Q: What surface does the binder cover on this target, a 4-vinyl reductase 4VR domain-containing protein from a Candidatus Bathyarchaeota archaeon?

Target sequence: MGKKKMTSERTVIPENLVLTSGSFLNLLNTLVNTFGSAGESMIYQMGHENGMVFCREVVSKINNEGESLENLFEMVINSASQIGWANMVVEEFNPQNGKIKVVLQDNSFKQFCLRLNMPQCFFLRGYISGIIKELTNVDYQFSRSECYAHGDEHCSIRLVAED

Starting 89-residue minibinder: MKKELKKALEQLLKNARGVQALPELSEEEEEAVRQLIKGAKKLIKADGKDEKKAQKAFEKAHARFAKVLGKKQPFVTELGNELIAKLNS

A: It covers a helical face bearing the target's Ala38, Ser41, Tyr44 and Gln45, and reaches nearby Phe122, Gln141 and the acidic Asp139 and Glu162. All structures and binding outcomes here are computer predictions, not measurements. Each mutant is compared with the baseline, the best design so far.

Q: What does L22Y/P23Q do?

A: In a binder loop, Leu22 rests against the target's Glu40 and Ser41, and Pro23 against its Asn117 and Phe122. The mutant is predicted to be damaging, with no reliable placement on the target. Added bulk or the loss of proline's rigidity could be responsible.

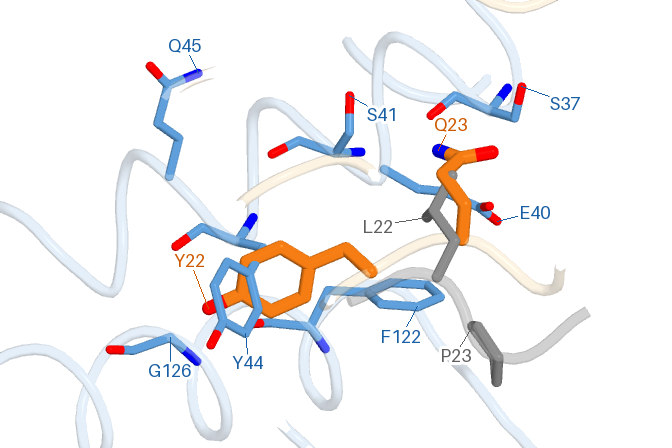
L22Y/P23Q near target Glu40, Ser41 and Phe122, with old side chains gray, new ones orange and target residues blue. Here and below, any dashes link polar atoms that lie close in one sampled model; some don't hold up in repeat predictions, and the text doesn't count them.

Q: And N15F/P23M?

A: Asn15, in the binder's first helix, hydrogen-bonds to target Gln45, and Pro23 is again replaced. Predicted affinity decreases, and the binding mode is uncertain. Phenylalanine's side chain cannot make that bond, but either replacement may be at fault.

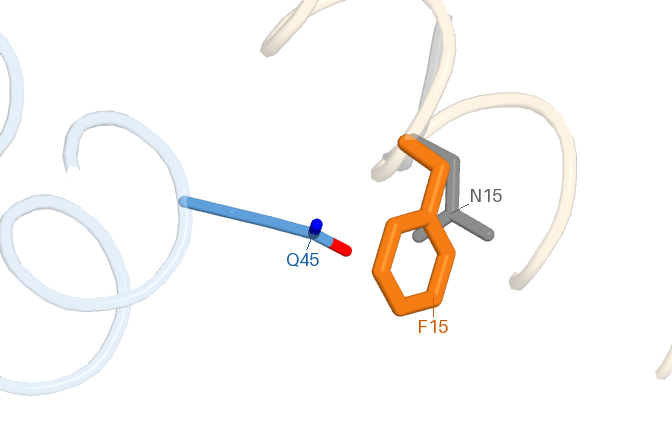
N15F beside target Gln45.

Q: How does N15T/R17H fare?

A: Besides Asn15, this changes the neighboring Arg17, which forms salt bridges with target Asp139 and Glu162. It is computed to be unfavorable and yields no trustworthy pose. Histidine, shorter and mostly uncharged, probably serves those acids poorly, though threonine may contribute.

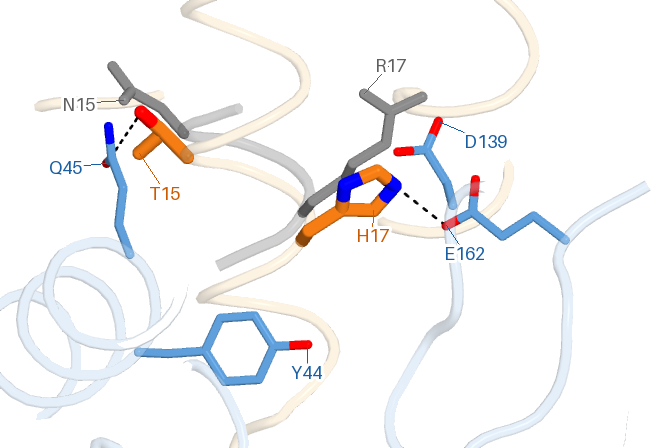
N15T/R17H with target Tyr44, Gln45, Asp139 and Glu162.

Q: What about R17N/G18M?

A: Arg17 bridges those acids, while Gly18 only grazes target Ser41 and Tyr44. The mutant scores below the baseline, without a dependable pose. Asparagine removes the charge and methionine may crowd the target helix; their effects cannot be separated.

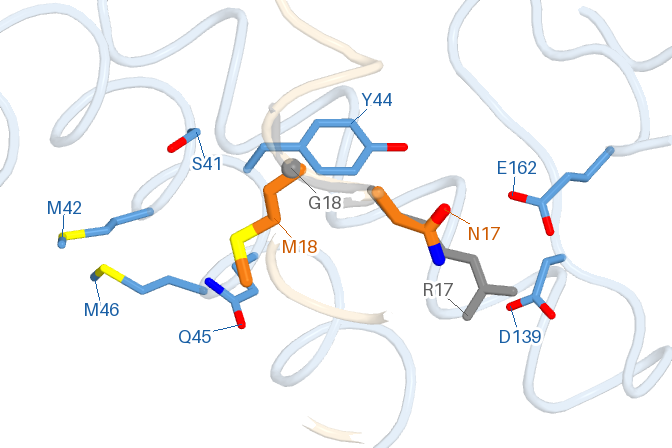
R17N/G18M near target Ser41, Tyr44, Asp139 and Glu162.

Q: What happens with Q20G/E24D?

A: Gln20, late in the binder's first helix, hydrogen-bonds to target Gln141; Glu24, in the following loop, has no lasting contact. Predicted affinity increases greatly, and this becomes the baseline. Gly20 just brushes target Phe142, Asp24 hydrogen-bonds to target His150, and the backbone of binder Ala21 bonds to target Arg125. Binder Lys14 loses its salt bridge to target Glu49. Removing a side chain may let the helix end settle closer, though both replacements could matter.

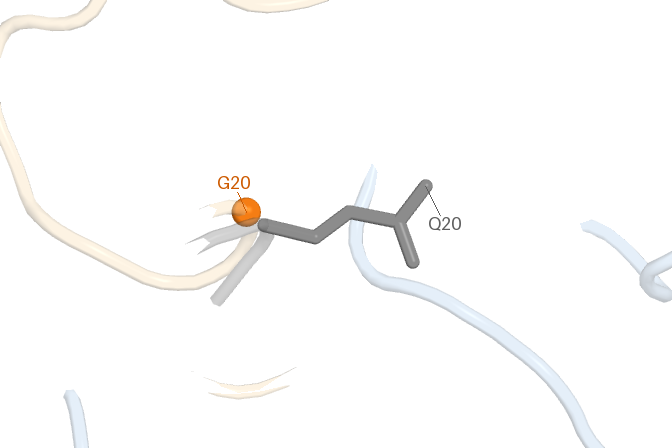
Q20G on the binder, with no target residue near enough to draw.

Q: And G20M?

A: Gly20 makes only that faint contact with target Phe142. Methionine is predicted to be severely damaging. It lies against target Gln141, while binder Ala21 and Leu22 lose their packing with target Arg125 and Phe122, respectively. A long side chain here seems to prop the binder away from that patch.

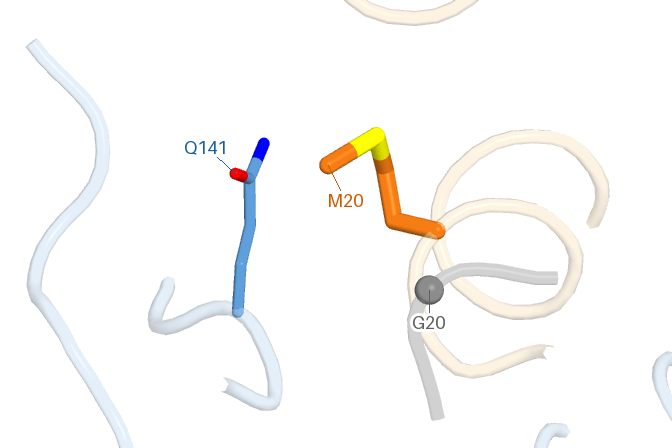
G20M beside target Gln141.

Q: What does I37K do?

A: Ile37, in the binder's second helix, leans on target Glu162. The mutant scores below the baseline. Lys37 forms a salt bridge with Glu162 and a hydrogen bond with target Gln141, but the binder shifts, losing the bonds from its Asn15 to Gln45 and its Ala21 to Arg125. The new charge pair apparently does not repay those losses.

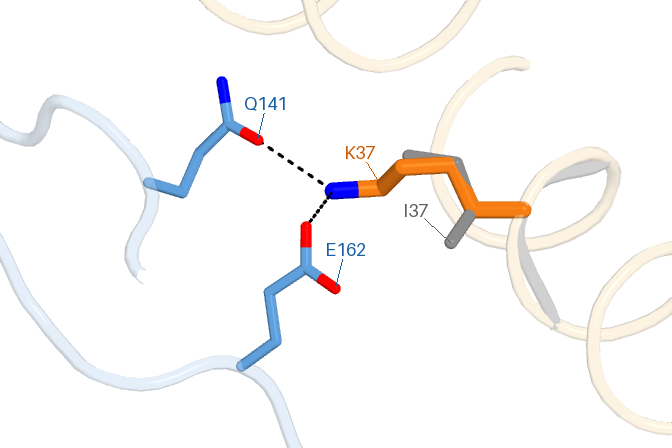
I37K with target Gln141 and Glu162.

Q: How about G20A/A21G?

A: Gly20 skims target Phe142, while Ala21 nestles against target Tyr44 and Arg125, bonding to the latter through its backbone. The swap is computed to be strongly unfavorable. Ala20 scarcely reaches target Gln141, Gly21 keeps only glancing contacts, and binder Asp24 loses its bond to His150. A methyl group may obstruct at position 20, be needed at 21, or both.

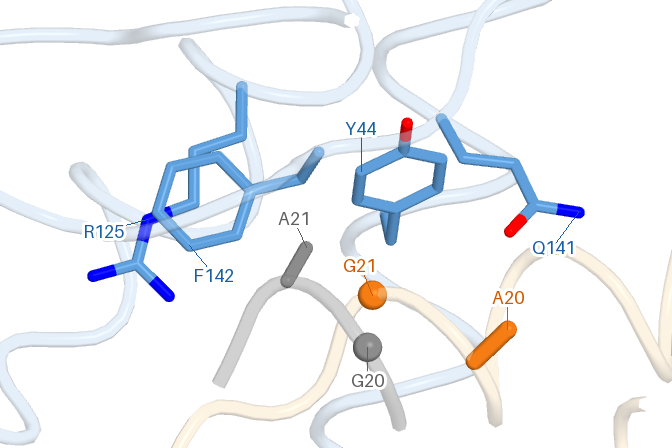
G20A/A21G with target Tyr44, Arg125, Gln141 and Phe142.

Q: What comes of L22N?

A: The binder's Leu22 now sits against target Glu40 and Phe122. Asparagine is predicted to be highly advantageous and joins the baseline. It keeps the Phe122 contact and leaves Glu40. Binder Ala21 gains packing with Phe122, and the second helix's Glu30 and Arg34 meet target Ser143 and Gln141. Withdrawing a greasy side chain from an acid may allow a better overall fit.

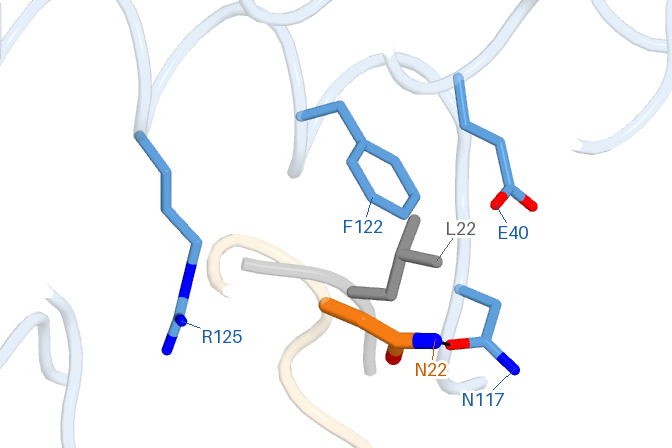
L22N among target Glu40, Asn117, Phe122 and Arg125.

Q: And N22Y?

A: Asn22 contacts target Phe122. With tyrosine, predicted affinity decreases. Tyr22 touches Phe122 and hydrogen-bonds to target Glu40, but packing is lost between binder Ala21 and Phe122, and between binder Arg17 and target Tyr44. Like leucine, it may be too bulky for its neighbors to seat well.

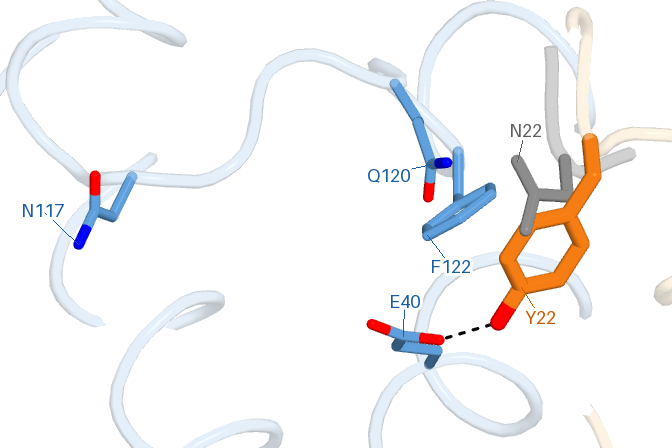
N22Y among target Glu40, Asn117, Gln120 and Phe122.

Q: What about I37E/F75W?

A: Ile37 lies against target Glu162, and Phe75, in the binder's fourth helix, against target Ala38. The pair is computed to be very unfavorable, and no convincing pose emerges. Glutamate could repel Glu162, and tryptophan could be too large; neither is tested alone.

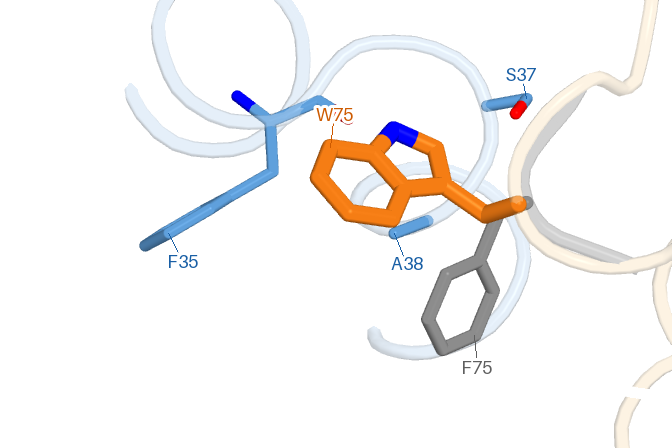
F75W near target Phe35, Ser37 and Ala38.

Q: How does N15H/K41R compare?

A: Asn15 hydrogen-bonds to target Ser41 and Gln45. Lys41, in the binder's second helix, pairs with target Glu162 and bonds to the backbone of target Asp163. The mutant is predicted to be tolerated, leaving the baseline in place. His15 bonds to Ser41 but not Gln45, and Arg41 reproduces lysine's contacts, so similar chemistry probably suffices.

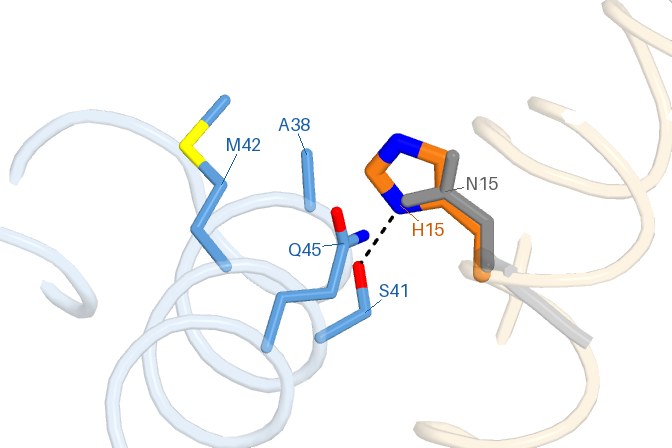
N15H with target Ala38, Ser41, Met42 and Gln45.

Q: And E27D/V76L?

A: Neither Glu27, in the binder's second helix, nor Val76, in its fourth, touches the target consistently. Predicted affinity is essentially unchanged, and neither replacement is kept. Asp27 gains a salt bridge to target Arg144, perhaps offset by binder Asn15 losing its bond to Gln45. Leu76 still has no stable contact.

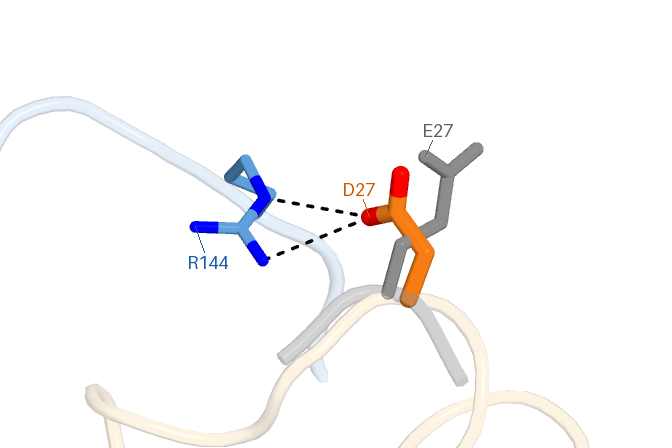
E27D beside target Arg144.

Q: What does K2S/N15H do?

A: The binder's Lys2 has no persistent target contact, while Asn15 holds target Ser41 and Gln45. This scores level with the baseline and is not adopted. Ser2 stays uninvolved, and His15 again bonds to Ser41, suggesting that the Gln45 bond is dispensable.

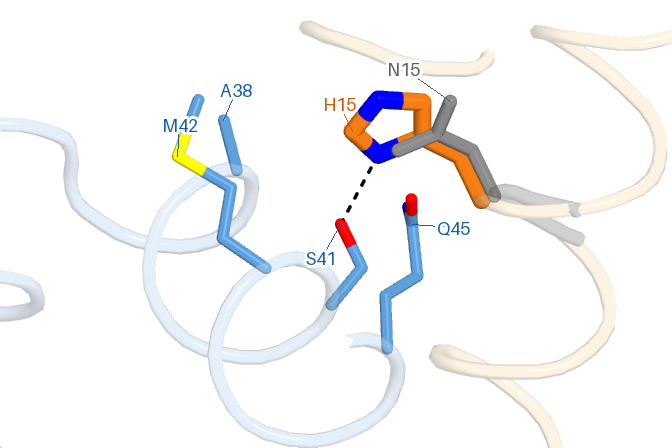
N15H near target Ser41 and Gln45.

Q: And K72Y?

A: Lys72, in the binder's third helix, hardly reaches target Ser37. Tyrosine is computed to be neutral, so the baseline stands. Tyr72 bonds to Ser37 through its backbone, which needs no aromatic ring, while binder Asn15 loses packing with target Ser41.

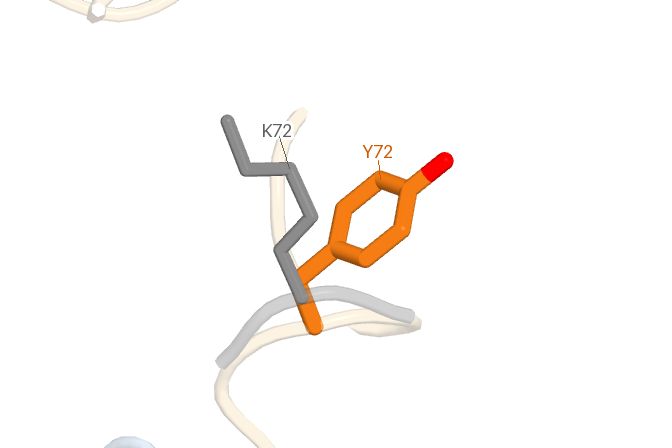
K72Y on the binder, with no target residue near enough to draw.

Q: Which design is best overall?

A: The one carrying Q20G/L22N/E24D, which scores far above the start and has a confidently predicted interface.

Its sequence: MKKELKKALEQLLKNARGVGANPDLSEEEEEAVRQLIKGAKKLIKADGKDEKKAQKAFEKAHARFAKVLGKKQPFVTELGNELIAKLNS

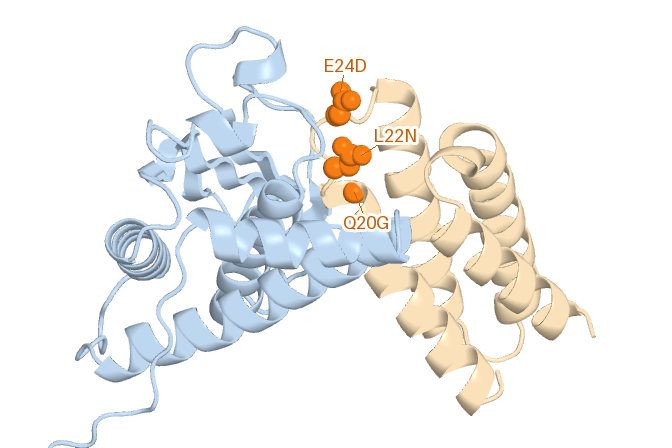
The final complex, with target pale blue, binder pale orange and side chains differing from the start as orange spheres.

Q: What does this target want from a binder?

A: The predictions favor a compact turn after the binder's first helix: glycine at 20, alanine at 21 against target Tyr44, Phe122 and Phe142, and small, polar asparagine at 22. Asp24 is retained, but its own contribution is unclear, since its His150 bond does not persist in the final model.

They also favor positive binder side chains facing the target's acids: Arg17 at Asp139 and Glu162, Lys38 at Asp163, and lysine or arginine at 41 beside Glu162. Binder position 15 suits a hydrogen-bonding residue for target Ser41. Pro23, Ile37 and Phe75 supply nonpolar contacts, though only Ile37 is tested alone.

The predictions argue against bulk at binder positions 20 and 22, charge at 37, and any new bond that comes at the cost of the surrounding fit.